Minibinder variants against an OmpA protein

The target was the cell envelope biogenesis protein OmpA from Alphaproteobacteria, possibly a single domain of it.

Target sequence: MMRISAWVLGIALALPQVAAAQQAERYAPGIWIDPDGCEHWVMDDGAEGYMSPHLRRDGTPVCHRISRCAVVPTDTIFDSGSAQISAAGVAGLRSFFASNAANGFVIEGHTDSRASDSSNLALSERRAQAVARVAQDAGARIYAVRGYGERRPVANNATAAGMAKNRRVEILCMR

Starting minibinder sequence: MKKYKLVREKGVLLIKYKDEEYPLKNLKKNNIPLYKAFKRLYEKYKDKGDKVTLEDVYKEVKK

Predicted complex (target, then binder):
Amino acid sequence: MMRISAWVLGIALALPQVAAAQQAERYAPGIWIDPDGCEHWVMDDGAEGYMSPHLRRDGTPVCHRISRCAVVPTDTIFDSGSAQISAAGVAGLRSFFASNAANGFVIEGHTDSRASDSSNLALSERRAQAVARVAQDAGARIYAVRGYGERRPVANNATAAGMAKNRRVEILCMR
Amino acid sequence: MKKYKLVREKGVLLIKYKDEEYPLKNLKKNNIPLYKAFKRLYEKYKDKGDKVTLEDVYKEVKK
């Protein structure tokens, strides 16, 4: 006397087919932080993309005050051309992230100007990702990882001292 | 209204906004729909020099 219509809903709710879209290693998927620090939802349901501003209940946008809270000279934690962090570098980064009270972080990689623009872009991105992985393992929330290569110098690339200052990972705190 | 300039410099696609530049590939790993949207908008408007509004980006992501 009982109808078996609930079986179709149960199968459809198993969602093993949707689980392939879940990436445990990715940052908070579905959020983009724009250059002003404001959050946007960015999602893909497999057929279409969706993007909209992240708004509070009162309709105001969710935006973060973003400030640089650490500068890590890459020479202190990476070998030349490498994105592997030394054991000492891991320990220092873990301590920094475990003790920092920021709501979340953006990790930005930078190089000097000696290699090609595209090579430097790739290296800086990999280095920022390596730092972000250490941060996540220490319980930090990472909103974005960015590689800038040589495009955002803070010192003169014509000097060895300037190049050393440009070889850095910047950690931005979001409040 | 936010407006972005989409350019290719030295083989790198960039989003420019105020005094910031943002390499497009930074979106590729974590914001694939957004990456694709900016890439399509670049191809559509690269020869015209026009800035792309945030509203244009929202609409393009939906495609």

All structures and binding outcomes here were computed predictions, and none was measured.

1. E20K, N26S and N31L gave a probably lower predicted affinity than the starting design, which stayed the running best. Binder Glu20 had formed a salt bridge with target Arg152, whereas Lys20 set a like charge beside it. Binder Asn26 had rested on target Arg146 and hydrogen-bonded to the Gly147 backbone, while Ser26 bonded to Asp44 instead. Leu31 lost the faint contacts of binder Asn31. The whole binder sat differently, so no single change could be blamed.

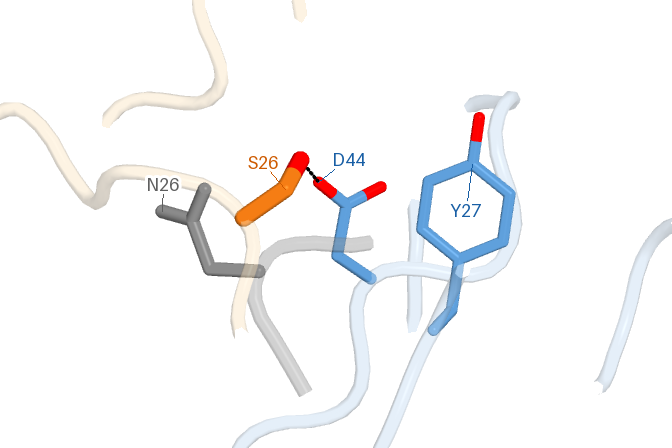
N26S with target Tyr27 and Asp44, the old binder laid onto the new pose, with the old side chain gray, the new one orange and target residues blue. Dashes in these pictures mark polar contacts in a single prediction; only those that persist from model to model count as bonds in the text.

2. With P23L and N26L, predicted affinity was far lower. Binder Pro23 had lain against target Leu121 and Tyr148, and Asn26 against Arg146, but the variant could not be placed reliably. Leucine lacks both proline's backbone constraint and asparagine's polarity, so either change may have spoiled the fit.

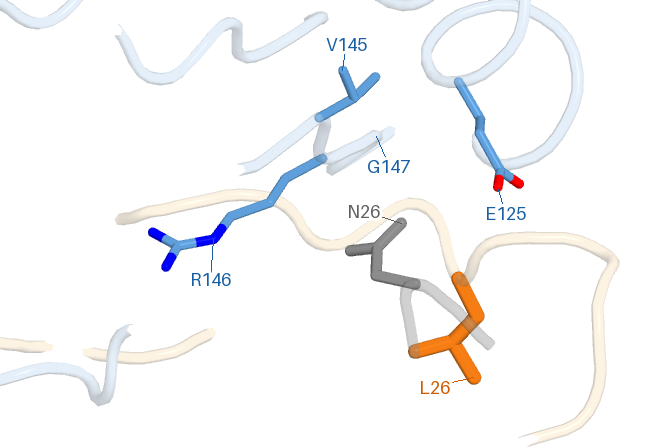
N26L laid onto the earlier pose, with target Glu125, Val145, Arg146 and Gly147.

3. Predicted affinity was far lower for K10Y, E21A and N26Y. Binder Lys10 had only grazed the target, while Glu21 had formed a salt bridge with target Arg151. No dependable complex emerged. Removing that acid may have been costly, as may putting a large ring at binder position 26, close to the target backbone.

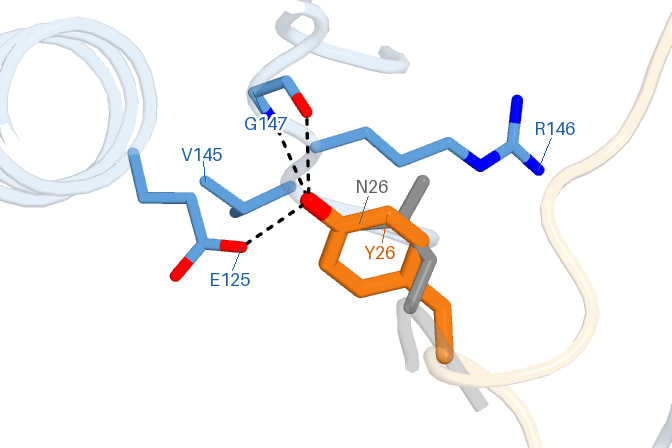
N26Y with target Glu125, Val145, Arg146 and Gly147.

4. P23F with N26Q made predicted affinity much lower and left the binder's placement uncertain. Both changes enlarged binder side chains that had already touched the target along Arg146 to Tyr148. Crowding was a plausible cause, particularly since glutamine kept asparagine's amide and only added length.

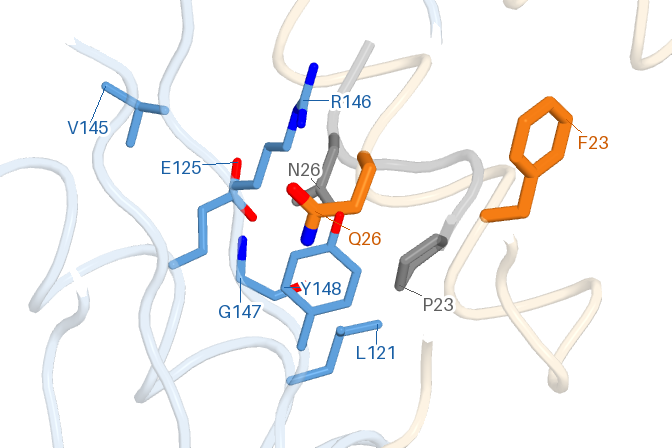
P23F and N26Q laid onto the earlier pose, with target Leu121, Glu125 and Val145 to Tyr148.

5. The variant carrying Y17R and Y22R had far lower predicted affinity and no well-defined binding mode. Binder Tyr17 had covered target Pro35 and Asp36, hydrogen-bonding to the latter, and Tyr22 had leaned on target Arg146. Both aromatic surfaces were removed, and binder Arg22 may also have been repelled by Arg146.

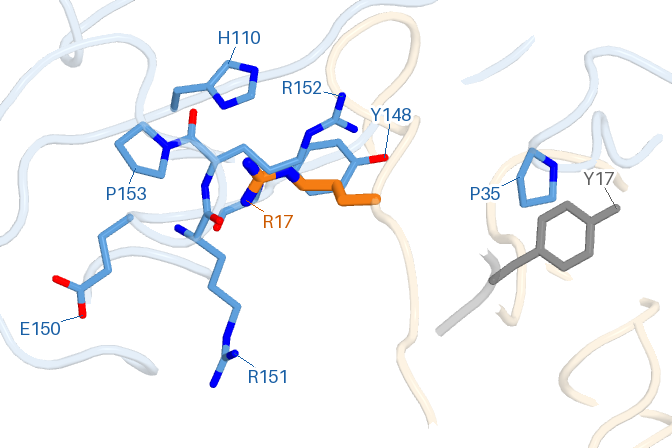
Y17R laid onto the earlier pose, with target residues including Pro35, Tyr148, Arg151 and Arg152.

6. E9F, L34Y and V61R lowered predicted affinity. Binder Glu9 had held target Arg151 through a salt bridge and a backbone hydrogen bond. Binder Leu34 had nestled against target Trp32, Val42 and Met51, and Val61 against Gly49 to Met51. The binder moved, and none of the new residues kept a lasting contact. The largely nonpolar surface around Met51 may have been a poor match for a larger ring or a charge.

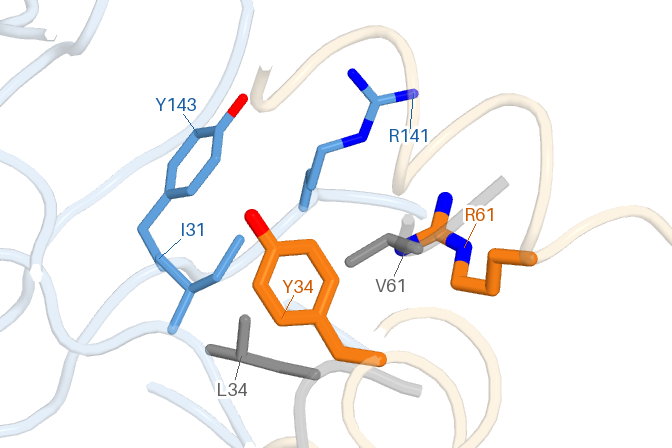
L34Y and V61R with target Ile31, Arg141 and Tyr143, the old binder laid onto the new pose.

7. After V12I, Y17D and N26E, predicted affinity was far lower, and no trustworthy arrangement was found. Binder Val12 had touched target Leu121, and isoleucine was a modest enlargement. The other changes were more drastic: binder Asp17 replaced a ring with an acid that could repel target Asp36, and Glu26 added length and charge near the target backbone.

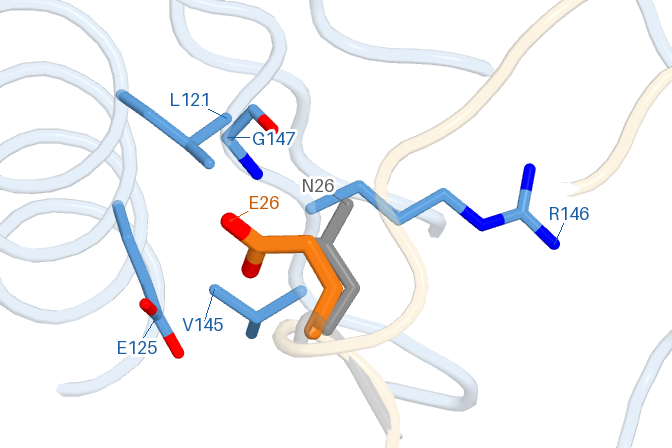
N26E laid onto the earlier pose, with target Leu121, Glu125 and Val145 to Gly147.

8. Y22I and P23A produced a much lower predicted affinity. These neighbours on the binder's third strand had together covered target Arg146, Leu121 and Tyr148. The variant's position was too uncertain to assign contacts, but losing both rings may have removed the shape that matched this surface.

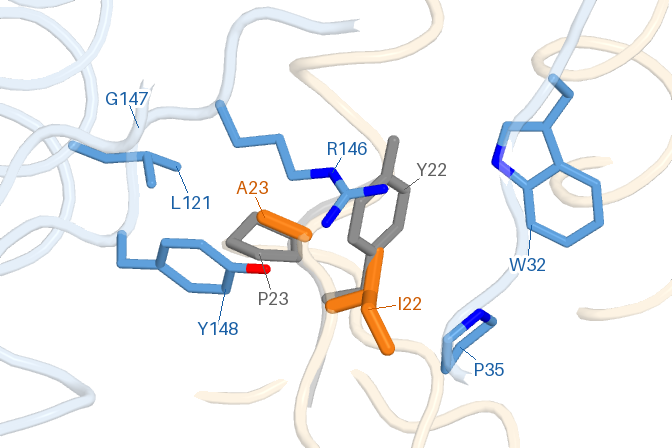
Y22I and P23A laid onto the earlier pose, with target Trp32, Pro35, Leu121 and Arg146 to Tyr148.

9. With E20K and I32P, predicted affinity was far higher, and both changes passed into the running best. Binder residue 20 gave up its salt bridge to target Arg152 and, as lysine, lay against Pro35 and hydrogen-bonded to its backbone. Binder Pro32 only brushed target Arg26, where Ile32 had made no lasting contact. Elsewhere, binder Glu21 gained a backbone hydrogen bond to target Tyr148, and Asn30 gained contact with Arg26 and a bond to the Tyr27 backbone. Proline at the start of the second helix may have steadied the preceding loop. E20K had also appeared in variant 1, so context seemed to matter, but neither change was tested alone.

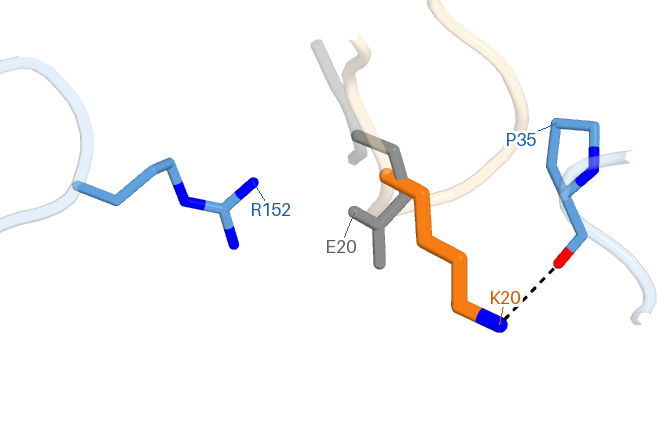
E20K with target Pro35 and Arg152.

10. Y22D and K29E left predicted affinity far lower than that of the new running best, with no reliable placement. Binder Tyr22 had spanned target Pro35 and Arg146, and Lys29 had paired with target Glu25. An aspartate might attract Arg146 but could hardly replace the ring's surface, while Glu29 probably turned an attraction into a repulsion.

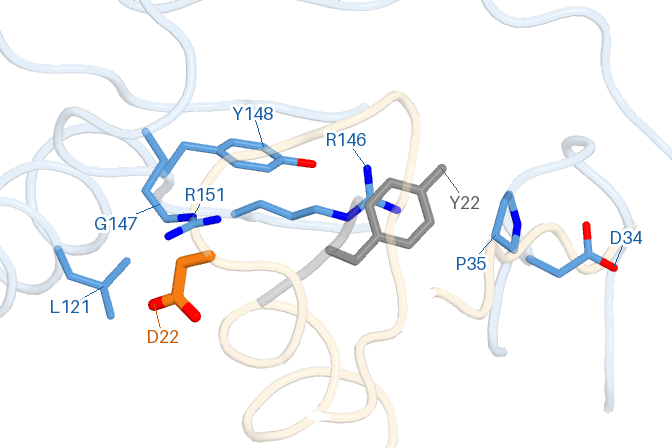
Y22D laid onto the earlier pose, with target residues including Asp34, Pro35 and Arg146.

11. Predicted affinity was lower with N30W and L54N. Binder Asn30 had touched target Arg26 and Tyr27 and bonded to the Tyr27 backbone, whereas Trp30 lay on Ile142 and Val145. Its neighbour Asn31 exchanged a bond to the target Ile31 backbone for contact with Val42. Binder Asn54 scarcely reached target His40, on which Leu54 had rested. The new nonpolar contacts apparently did not repay these losses.

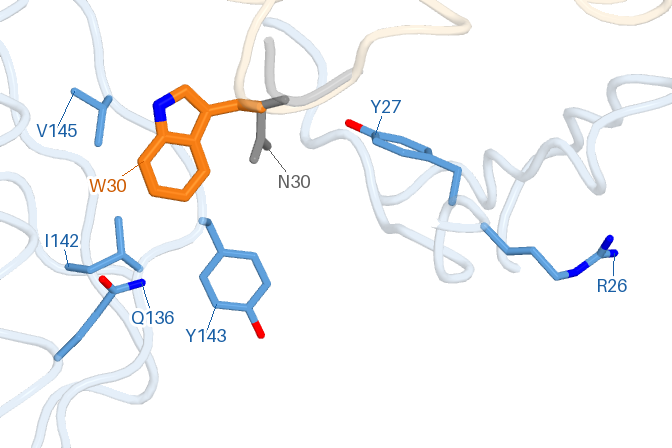
N30W with target residues including Arg26, Tyr27, Ile142 and Val145.

12. K2Y, V12I and L54H gave far lower predicted affinity. Binder Tyr2 hydrogen-bonded to target Asp36 but lacked lysine's salt bridges to Asp34 and Asp36. Binder Ile12 kept target Leu121 and traded Arg151 for Asp117, while His54 kept His40 and added Asp34. Hydrogen bonds from binder Glu9 to target Arg151 and from Asn31 to Ile31 also disappeared. Losing the positive charge opposite two acids was a likely contributor, though it was not isolated.

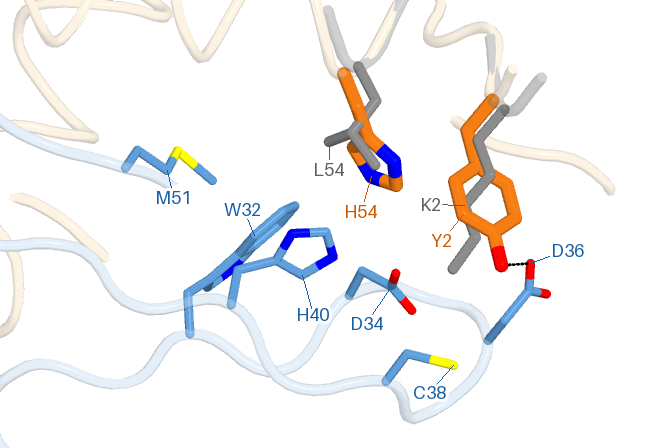
K2Y and L54H with target residues including Asp34, Asp36 and His40.

13. The variant carrying N26S, P33A and D50G had higher predicted affinity and became the running best. Binder Ser26 stayed against target Arg146 without asparagine's bond to Gly147, Ala33 touched target Asp44 as proline had, and binder position 50 still made no lasting contact. Binder Lys25 lost a salt bridge to target Glu125, and Asn30 lost contact with Arg26. The contacts did not explain the gain. They did suggest that the Gly147 bond was dispensable, leaving size as the likelier difficulty for the larger residues tried at position 26.

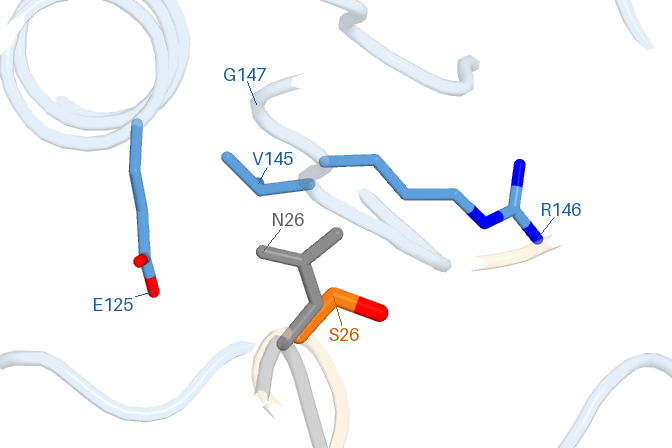
N26S with target Glu125, Val145, Arg146 and Gly147.

14. E9Q with Y58W lowered predicted affinity. Binder Gln9 kept the backbone hydrogen bond to target Arg151 but could not form the salt bridge. Binder Trp58 still touched target Met51 and Pro53, but lost Ser52 and His40, including the hydrogen bond that tyrosine's hydroxyl had presumably supplied. Binder Glu21 also lost its bridge to Arg151, and Val12 left target Leu121. New interactions from binder Lys10 and Lys25 apparently did not compensate.

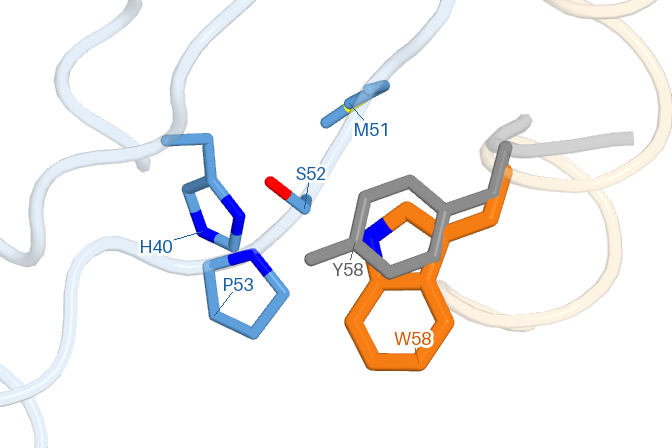
Y58W with target His40, Met51, Ser52 and Pro53.

15. For K2T, E21T and A33L, predicted affinity was far lower, and the complex was poorly defined. The threonines removed the charges that had paired binder Lys2 with target Asp34 and Asp36, and binder Glu21 with target Arg151. Leu33 added nonpolar bulk where alanine had met target Asp44. Any of these could have contributed.

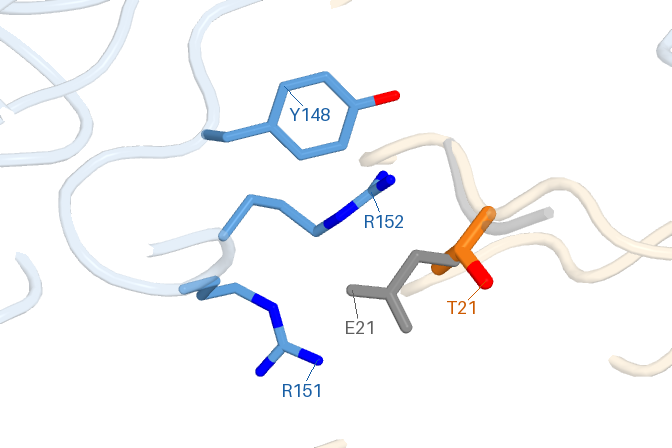
E21T laid onto the earlier pose, with target Tyr148, Arg151 and Arg152.

16. Y22F, K29N and V61H resulted in lower predicted affinity. Binder Phe22 preserved the contacts with target Pro35 and Arg146, suggesting that the ring supplied them, although binder Lys20 no longer lay against Pro35. Binder Asn29 lost lysine's salt bridge to target Glu25 and its backbone bond to Arg26. Binder His61 kept valine's contacts and added target Val42. The lost charge pair, or a polar ring on a nonpolar patch, may have caused the decline.

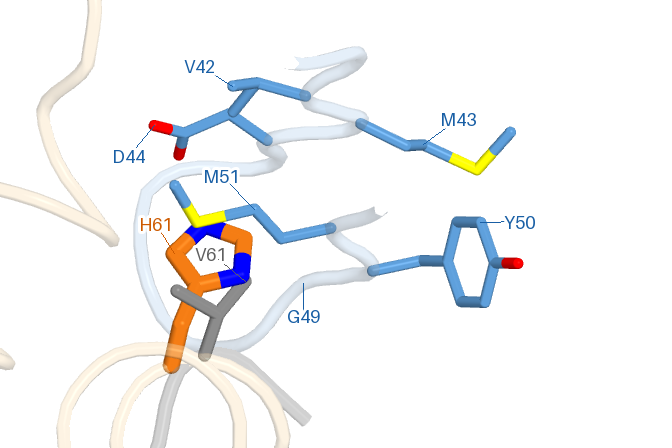
V61H with target Val42 to Asp44 and Gly49 to Met51.

17. Predicted affinity was far lower after L14F, Y17F and E21Y. Binder Phe14 met target Tyr148 instead of Arg151. Phe17 stayed on target Pro35 and Asp36 but had no hydroxyl to bond to the acid. Tyr21 kept the backbone bond to Tyr148 and lost the salt bridge to Arg151. Binder Lys18 and Lys20 also lost their polar links to Asp36 and Pro35. Despite some gains, including a bridge from binder Glu9 to target Arg152, aromatic contact seemed a poor substitute for the lost polar pairings.

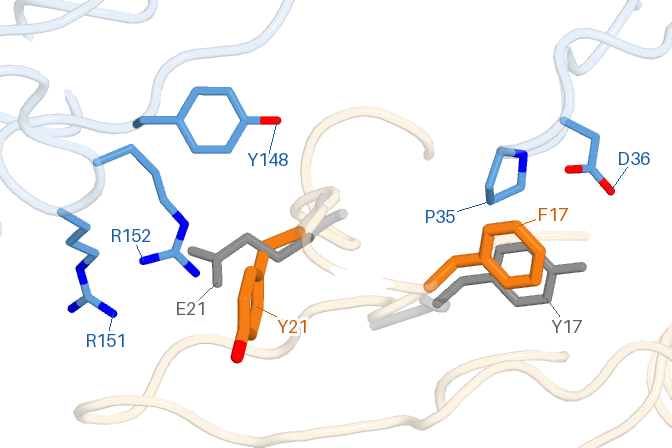
E21Y and Y17F with target Pro35, Asp36, Tyr148, Arg151 and Arg152.

18. K10R and N30M left predicted affinity essentially unchanged and were not carried forward. Where binder Lys10 had only skimmed the target, Arg10 formed a salt bridge with Asp117 and a backbone bond to Arg151, but brought like charges together. Binder Glu9 and Glu21 both lost their bridges to Arg151. Binder Met30 touched target Tyr27 and Tyr143 without asparagine's bond to the Tyr27 backbone. Gains and losses may have cancelled.

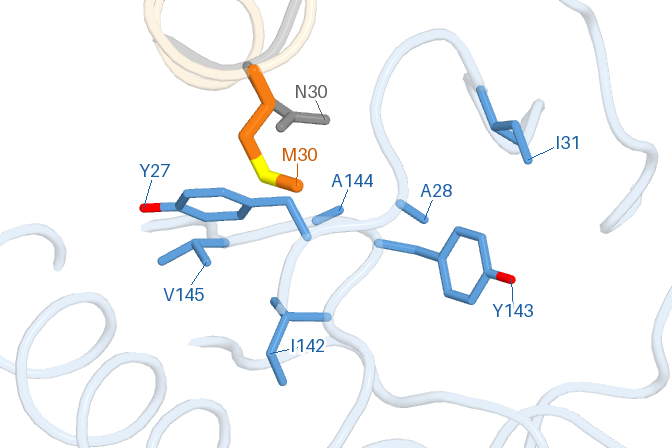
N30M with target residues including Tyr27, Ile31 and Tyr143.

The best design overall was variant 13, which carried E20K, N26S, I32P, P33A and D50G. Its predicted affinity was far higher than that of the starting design, and its interface was modelled with confidence.

Final sequence: MKKYKLVREKGVLLIKYKDKEYPLKSLKKNNPALYKAFKRLYEKYKDKGGKVTLEDVYKEVKK

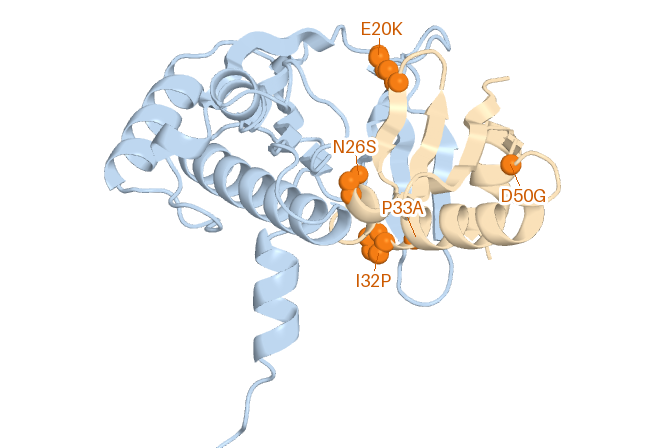
The whole final complex, with the target pale blue, the binder pale orange and side chains that differ from the start as orange spheres.

The predictions favored a binder that matched the target's separate charged patches, although changes always came in groups and each preference remained an inference. Binder Lys2 and Lys18 faced the target's Asp34 and Asp36 patch, Lys29 faced Glu25, and the acids Glu9 and Glu21 faced Arg151. Around target Pro35, the favored binder offered Tyr4, Tyr17, Lys20 and Tyr22, with Tyr17 also hydrogen-bonding to Asp36 and the Tyr22 ring reaching Arg146.

Along target Arg146 to Tyr148, the predictions favored compact binder residues, with proline at 23 and serine at 26. Binder Asn30 and Asn31 bonded to the target backbone and were followed by proline at 32 and a small residue at 33. The nonpolar binder residues Leu34, Phe38, Val57 and Val61 covered the target surface around Trp32 and Met51, while Leu54 and the hydrogen-bonding Tyr58 met His40. The predictions disfavored variants that enlarged binder position 26, replaced Pro23, stripped the rings from 17 or 22, put polar residues at 54 or 61, or removed the charges at 2, 9, 21 or 29.